# Nanobody recognition of a Brachybacterium DUF4307 domain-containing protein

Target, a DUF4307 domain-containing protein from unclassified Brachybacterium: MFVAIVIVVGLFVAREEVRYDVLAYNHLASDRIGVDFVVTMAPGTEATCRIQAMNEGRAQVGFVETTIPAQTERRTAHHVEISTQGEAVSAEVVGCTVG

Starting nanobody, numbered sequentially along the chain: QVQLQESGGGLVAAGGSLRLSCAASGNTFRIFGMGWYRQAPGKERELVASIIATGFTLYADSVKGRFTISRDNAKNTVYLAMASLKPEDTAVYYCAAQRRTSGLVNSSDEKSYNYWGQGTQVTVSS

Predicted structure:
């Protein structure tokens, strides 16, 4: 009984309202990188996502915060571009939060 | 500029199948999403299906399980396989494509589709 309750509670607590996955990133210029990503969230949810670009030394060289408007589908694809100070070799979604 | 050319429309009996094609030409490497919209007489234009270069797809609920979108990146061509067609699928079908921009581009947002074909008629008889 305890184990089942803990598992169910743990699933609720660990359940994220907004999930995200990077599909691709593209070096567009020495100072710009594009990011394609998927957002998974309940239809009607608006979320703000934070995306960063990093150089070879793993230092942040670019950052963008973008609001994903409410969608009618649970999973949707998005594109955003990040201006960088220096060459970026990668980009990632740091997090997304409701609002 | 990007030009889109549709083909494959026509008249088909209910329960039948059609395959639409849309070839993109011009400056195509900045395209994010491609897809199909449709408009029946007196109705608002609606998304049918979209696909991005990495293969992520979206479908309208009314066509899920019956329609399949696919993309040949080497040919810059998108296909819509339509099966189990119903009279309510009768519409002009438009191919559309989005340009990547520095701002947010969303594959489901009709306003972000910058390039449109002239449309191809699909008529499903009862």

All structures and binding effects described here are computed predictions, not measurements.

## Trial 1: Phe32 to Ile and Ser107 to Ala

Judged against the starting design, the first baseline, this variant's predicted hold is far looser. In the baseline, Phe32 of CDR1 rests against target Asp36, Ala77, His78 and His79, while Ser107 of CDR3 hydrogen-bonds to the target's Ala77 backbone. The mutations remove an aromatic ring and a hydroxyl, but the variant cannot be placed reliably, and their effects cannot be separated.

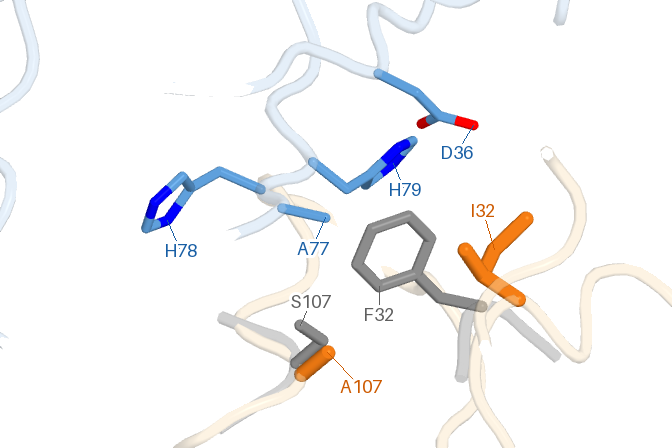
Phe32 to Ile and Ser107 to Ala, overlaid on the earlier pose near target Asp36 and Ala77 to His79, with old side chains gray, new ones orange and target residues blue. Each close-up shows one of several predicted models, with close polar atoms joined by dashes; the discussion ignores those that don't recur across predictions.

## Trial 2: Arg100 to Gly

Taken on its own, Arg100 to Gly appears to favor predicted binding and sets a new baseline. This CDR3 arginine forms a salt bridge with target Asp36 and leans on His79, whereas glycine only grazes target His79 and Glu81. Binder Arg30 gains contact with target Leu28. Removing the side chain may let the loop settle better in its present arrangement, outweighing the lost salt bridge.

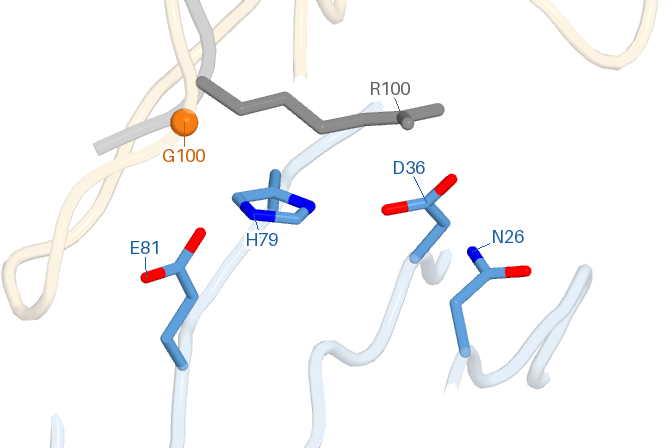
Arg100 to Gly, with target Asn26, Asp36, His79 and Glu81.

## Trial 3: Thr54 to Ala and Leu104 to Ser

Versus the baseline, this variant is predicted to be an about equally good binder, and it is not kept. In CDR2, Ala54 nestles against target Leu23, which threonine only brushes. In CDR3, Ser104 gives up leucine's packing on target Ile68 and His78. Framework Asp61 and Lys64 lose a repulsion and a salt bridge, respectively, with target Glu73. Gains and losses may cancel.

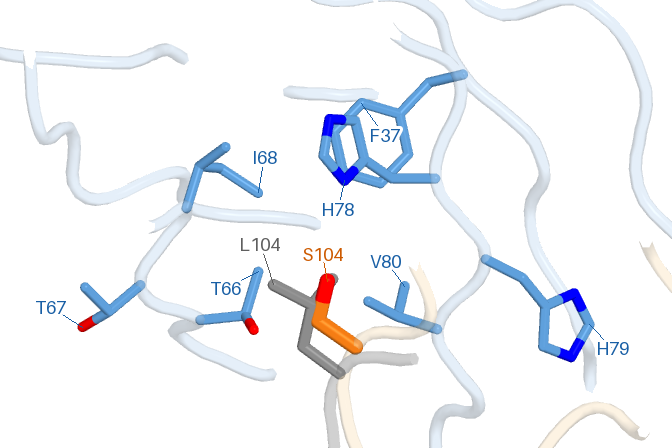
Leu104 to Ser, with target Thr66, Ile68 and His78 to Val80.

## Trial 4: Ser108 to Tyr

In the model, the Ser108 to Tyr mutant looks like a step backward. Tyrosine lies against target Gln71, Thr76 and His78, but serine's hydrogen bond to Gln71 disappears, as does that from binder Asn106. The added bulk apparently does not repay these polar contacts, and Ser108 stays in CDR3.

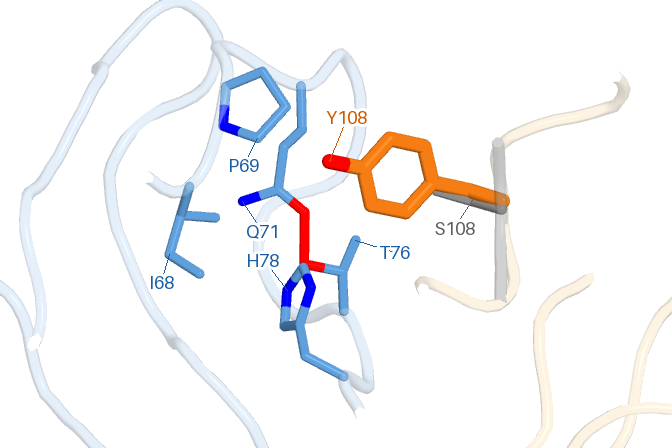
Ser108 to Tyr, with target Gln71, Thr76 and His78.

## Trial 5: Ile52 to Met and Leu104 to Tyr

Against the baseline, this variant's predicted hold is much looser. Ile52 of CDR2 normally meets target Ala77, and Leu104 meets target Ile68 and His78. A longer chain or a large ring could crowd these sites, but no dependable pose emerges to show it. Both mutations are dropped.

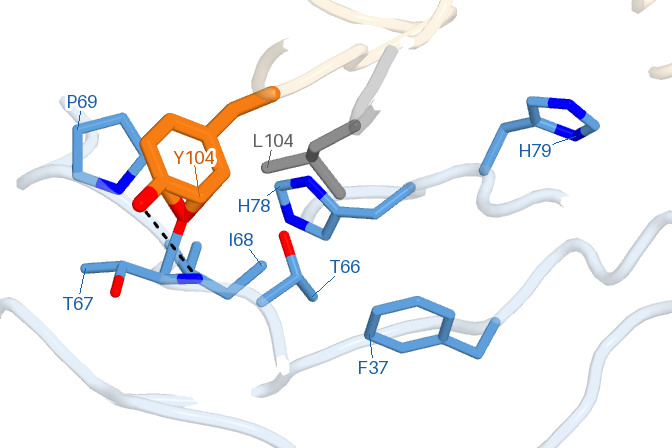
Leu104 to Tyr, with target Thr66, Ile68, His78 and His79.

## Trial 6: Thr54 to Ala and Asn106 to Leu

Together, these mutations appear to favor predicted binding, and both enter the baseline. Ala54 again meets target Leu23. Leu106 trades asparagine's hydrogen bond to target Gln71 for contact with Pro69 while staying against His78, and binder Phe29 reaches target Leu28. Nonpolar packing plausibly suits these leucine and proline surfaces, though neither mutation is tested alone.

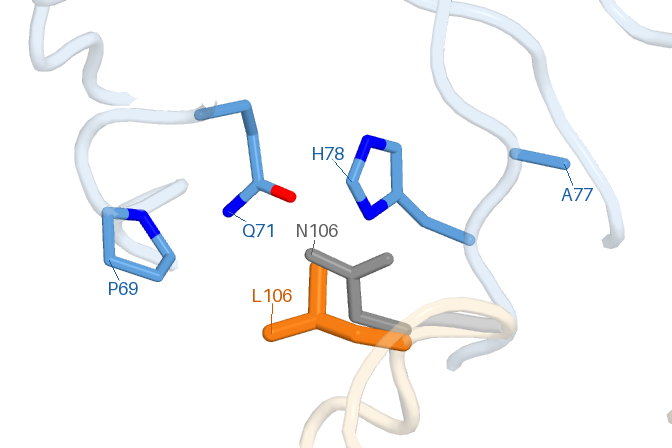
Asn106 to Leu, with target Pro69, Gln71, Ala77 and His78.

## Trial 7: Phe32 to Thr

Versus the baseline, the Phe32 to Thr variant is predicted to be by far the weaker binder and is discarded. It has no trustworthy pose. This single mutation isolates the importance of Phe32: a small, branched side chain probably cannot replace the ring's broad contact with target Asp36 and Ala77 to His79.

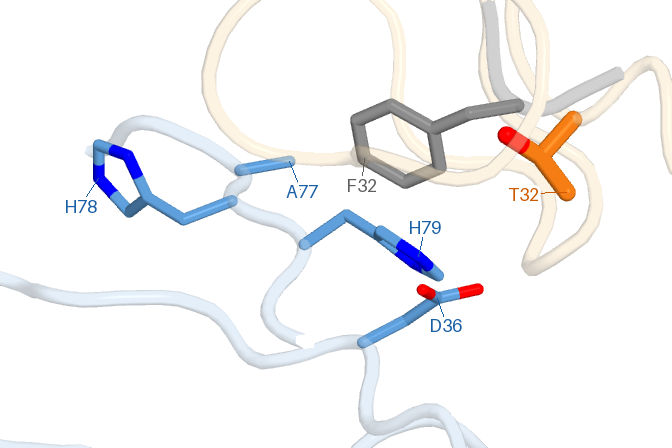
Phe32 to Thr, overlaid on the earlier pose near target Asp36 and Ala77 to His79.

## Trial 8: Gly100 to Ile

The Gly100 to Ile mutant looks like a large step backward in the prediction, so glycine stays. Isoleucine presses on target His79 and the binder shifts, with Gly103 and Val105 making new backbone hydrogen bonds to target His79 and Ala77. However, binder Phe29 and Arg30 leave target Leu28, and Arg30 loses its salt bridge to target Glu81. Bulk here seems to come at CDR1's expense.

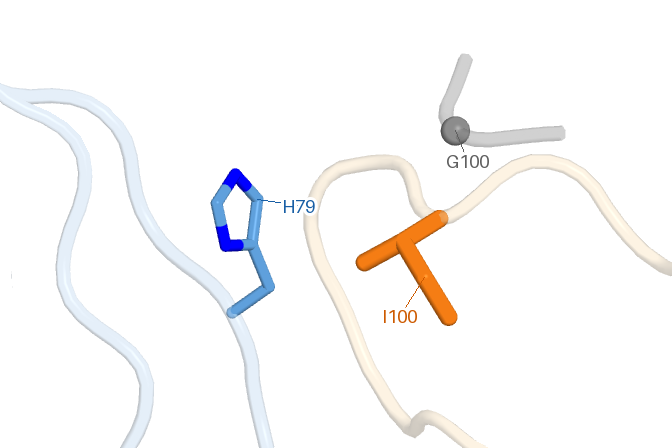
Gly100 to Ile beside target His79, with the old binder overlaid on the new pose.

## Trial 9: Ile52 to Leu and Gly100 to Leu

Relative to the baseline, this variant's computed hold is far looser, and it is set aside. Leu100 reaches target His79, but Leu52 only skims target Ala77, where isoleucine sits snugly. Binder Phe29, Ala54 and Leu104 lose packing on target Leu28, Leu23 and His78, respectively. All three loops are disturbed, and either mutation could be responsible.

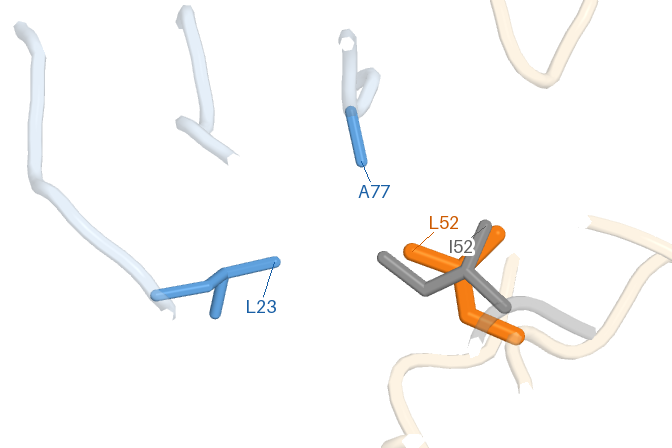
Ile52 to Leu, with target Leu23 and Ala77.

## Trial 10: Phe32 to Asn and Tyr59 to Arg

This pair appears to strongly disfavor predicted binding and is not retained. The model finds no convincing placement. Tyr59 of CDR2 has no lasting target contact in the baseline, so loss of the Phe32 ring is the likelier cause, consistent with trial 7, although Arg59 may contribute.

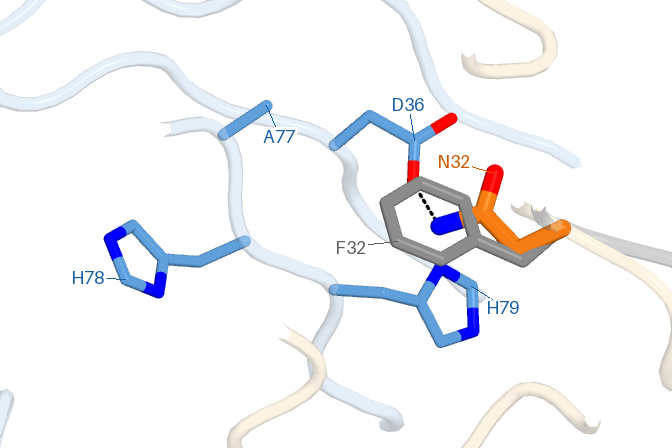
Phe32 to Asn, with target Asp36 and Ala77 to His79.

## Trial 11: Gly100 to His

Compared with the baseline, the Gly100 to His variant is expected to be a much weaker binder, and glycine remains. Histidine contacts target His79, while binder Phe29 and Arg30 again lose target Leu28. Polar and nonpolar replacements fare alike, suggesting a problem of space in this loop arrangement.

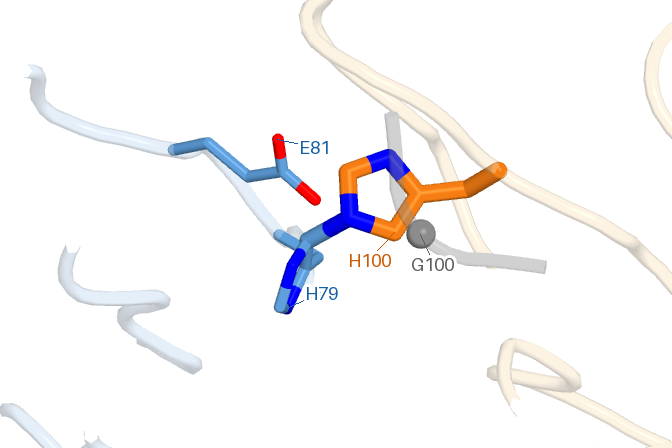
Gly100 to His, with target His79 and Glu81.

## Trial 12: Gly100 to Arg and Leu104 to Ser

In the model, this double mutant looks like an improvement, and it becomes the baseline. Arg100 lies against target His79 without its original salt bridge. Ser104 abandons leucine's packing on target Ile68 and His78, and both it and Gly103 form backbone hydrogen bonds with target His79. Binder Ser102 now meets target Glu81 and bonds to its backbone. Binder Arg30, Phe32 and Ile52 lose contact with target Leu28, Asp36 and Ala77, respectively.

CDR3 thus pairs differently with the target strand. Removing Arg100 helped earlier, and Ser104 brought no net gain alongside Ala54, so the benefit probably depends on the combination and its surroundings.

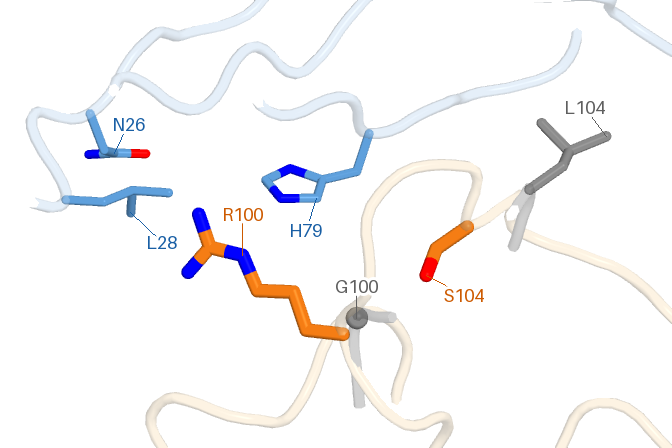
Gly100 to Arg and Leu104 to Ser near target Asn26, Leu28 and His79, with the old binder overlaid on the new pose.

## Trial 13: Ser104 to Ile and Leu106 to His

Judged against this baseline, the variant's predicted hold is far looser, and neither mutation is kept. Ile104 packs against target Thr66 and Val80, and His106 against target Ile68, Pro69 and His78, hydrogen-bonding to the last. Yet the backbone bonds from binder positions 102, 103, 104 and 106, including Leu106's to target Ala77, all vanish. The new side-chain contacts seem a poor substitute for strand pairing.

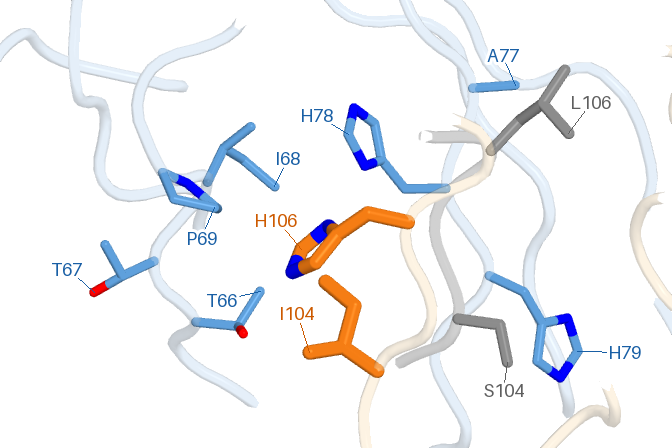
Ser104 to Ile and Leu106 to His near target Thr66 to Pro69 and Ala77 to His79, with the old binder overlaid on the new pose.

## Trial 14: Ser102 to Lys and Leu106 to Ser

Taken together, these mutations appear to weaken predicted binding greatly, leaving the baseline unchanged. Lys102 loses serine's contacts with target Val80 and Glu81 and approaches the target's Arg32, a like charge. Ser106 hydrogen-bonds to target Gln71 and His78, but the backbone links to target Ala77 and His79 are gone. Repulsion and lost pairing may both contribute.

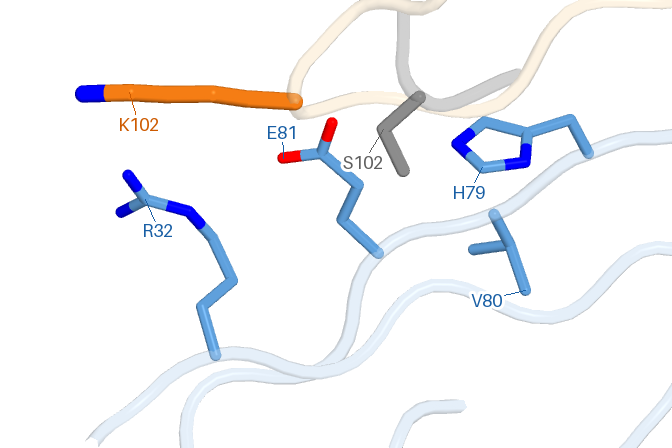
Ser102 to Lys, with target Arg32 and His79 to Glu81.

## Trial 15: Ala53 to Ser and Arg100 to Lys

Versus the baseline, this variant is predicted to be the stronger binder, and both mutations are carried forward. Neither alanine nor serine at CDR2 position 53 touches the target consistently, and Lys100 rests on target His79 as arginine does. The contacts do not explain the gain.

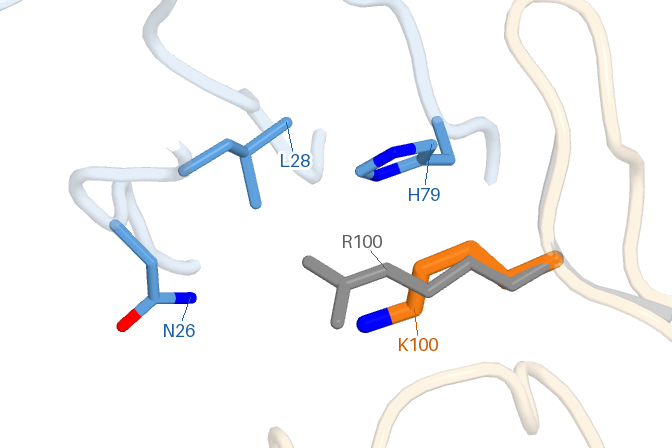
Arg100 to Lys, with target Asn26, Leu28 and His79.

## Trial 16: Lys100 to Gln and Ser104 to Gly

This mutant looks like a step backward in the prediction and is not adopted. Gln100 still meets target His79, and Gly104 preserves the backbone bond to it. With contacts unchanged, lost positive charge or greater loop flexibility are only possible explanations.

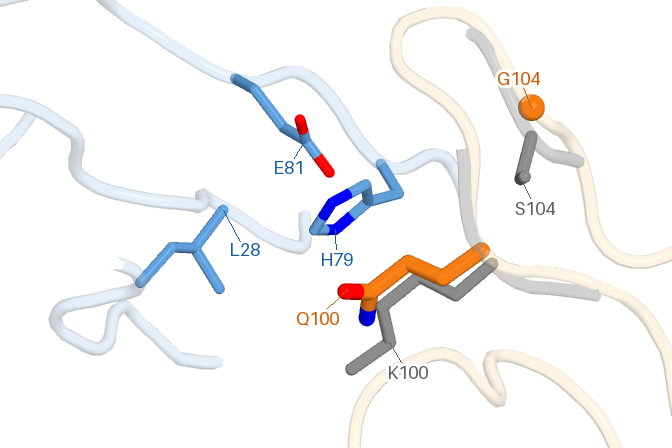
Lys100 to Gln and Ser104 to Gly, with target Leu28, His79 and Glu81.

## Trial 17: Phe56 to Leu

Against the baseline, the Phe56 to Leu variant's predicted hold is neither clearly firmer nor looser, so phenylalanine stays. Leucine keeps contact with target Val38, Arg75 and Ala77, exchanging Thr76 for Leu23. This CDR2 position seems to be served by hydrophobic bulk, aromatic or not.

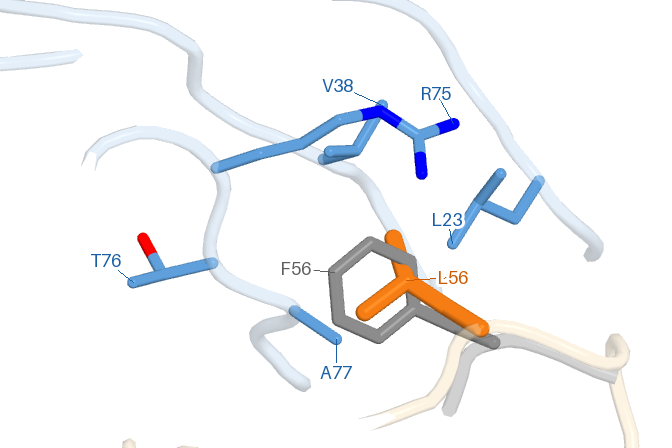
Phe56 to Leu, with target Leu23, Val38 and Arg75 to Ala77.

## Trial 18: Leu58 to Val and Val105 to Ile

These mutations together appear to strongly disfavor predicted binding and are dropped. Val58 of CDR2 keeps leucine's contact with target Glu73. Ile105 moves from target His78 to a backbone bond with His79, as in the starting design, while binder Ser102 loses target Val80 and Glu81. Even conservative mutations can apparently make CDR3 slip along the strand.

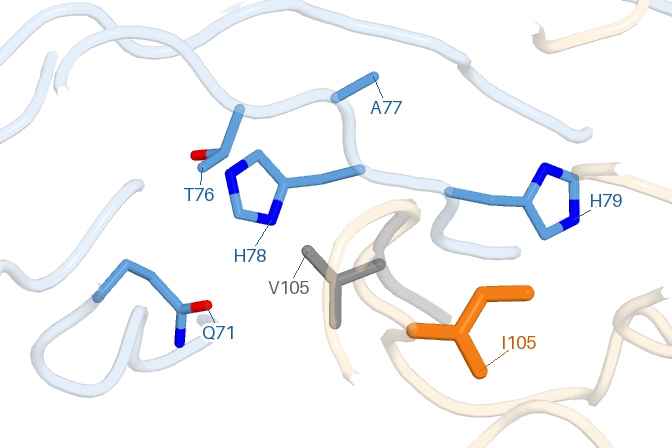
Val105 to Ile, with target Gln71 and Thr76 to His79.

## Trial 19: Phe32 to Tyr and Ser104 to Leu

Versus the baseline, this variant is expected to be a far weaker binder and is not kept. Tyr32 hydrogen-bonds to the target's His78 backbone and still touches His79, but no longer packs on Ala77 or His78. Leu104 returns to target Ile68 and forfeits the backbone bond with His79. Either change could account for the decline.

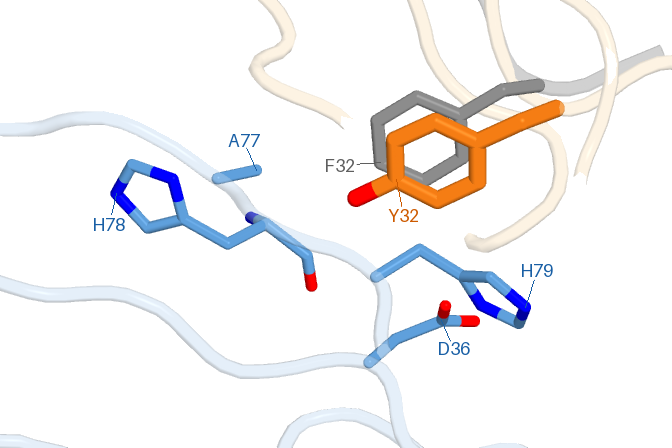
Phe32 to Tyr, with target Asp36 and Ala77 to His79.

## What the target favors

The best design comes from trial 15 and is predicted to bind far better than the start, with a confidently modelled interface. It carries Ala53 to Ser, Thr54 to Ala, Arg100 to Lys, Leu104 to Ser and Asn106 to Leu.

Final sequence: QVQLQESGGGLVAAGGSLRLSCAASGNTFRIFGMGWYRQAPGKERELVASIISAGFTLYADSVKGRFTISRDNAKNTVYLAMASLKPEDTAVYYCAAQRKTSGSVLSSDEKSYNYWGQGTQVTVSS

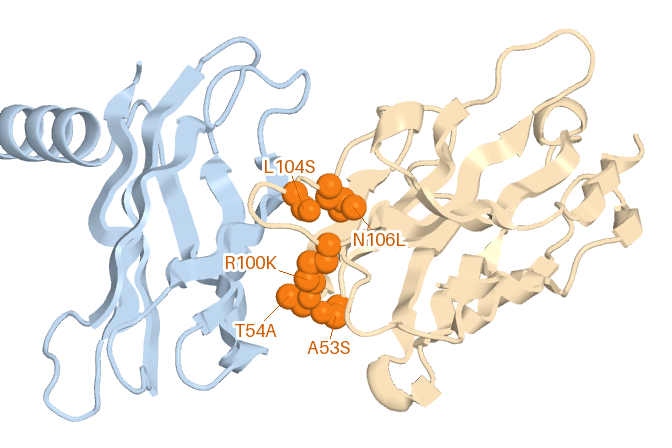
The final complex, with the target pale blue, the binder pale orange and side chains that differ from the start as orange spheres.

The predictions favor a binder whose CDR3 pairs with the target strand from Ala77 to Glu81. Binder Ser102 bonds to the backbone of target Glu81, Gly103 and Ser104 to His79, and Leu106 to Ala77, while Val105 rests on His78. Small residues at 102 to 104 appear to suit this arrangement. With Ser104 present, a long, positive side chain fits at position 100, against target His79; with Leu104, glycine is preferred there.

Beside this strand, the predictions favor phenylalanine at binder position 32, over target Ala77 to His79. CDR2 adds Ala54 against target Leu23, Leu58 against Glu73, and either phenylalanine or leucine at 56 against Val38, Arg75 and Ala77.

The modelled outcomes argue against losing the Phe32 ring, placing tyrosine at 108, and trading CDR3's backbone pairing for side-chain contacts. Bulk at 104 in the final loop arrangement and a positive charge at 102, near target Arg32, are also suspect, though both are tested only alongside other mutations.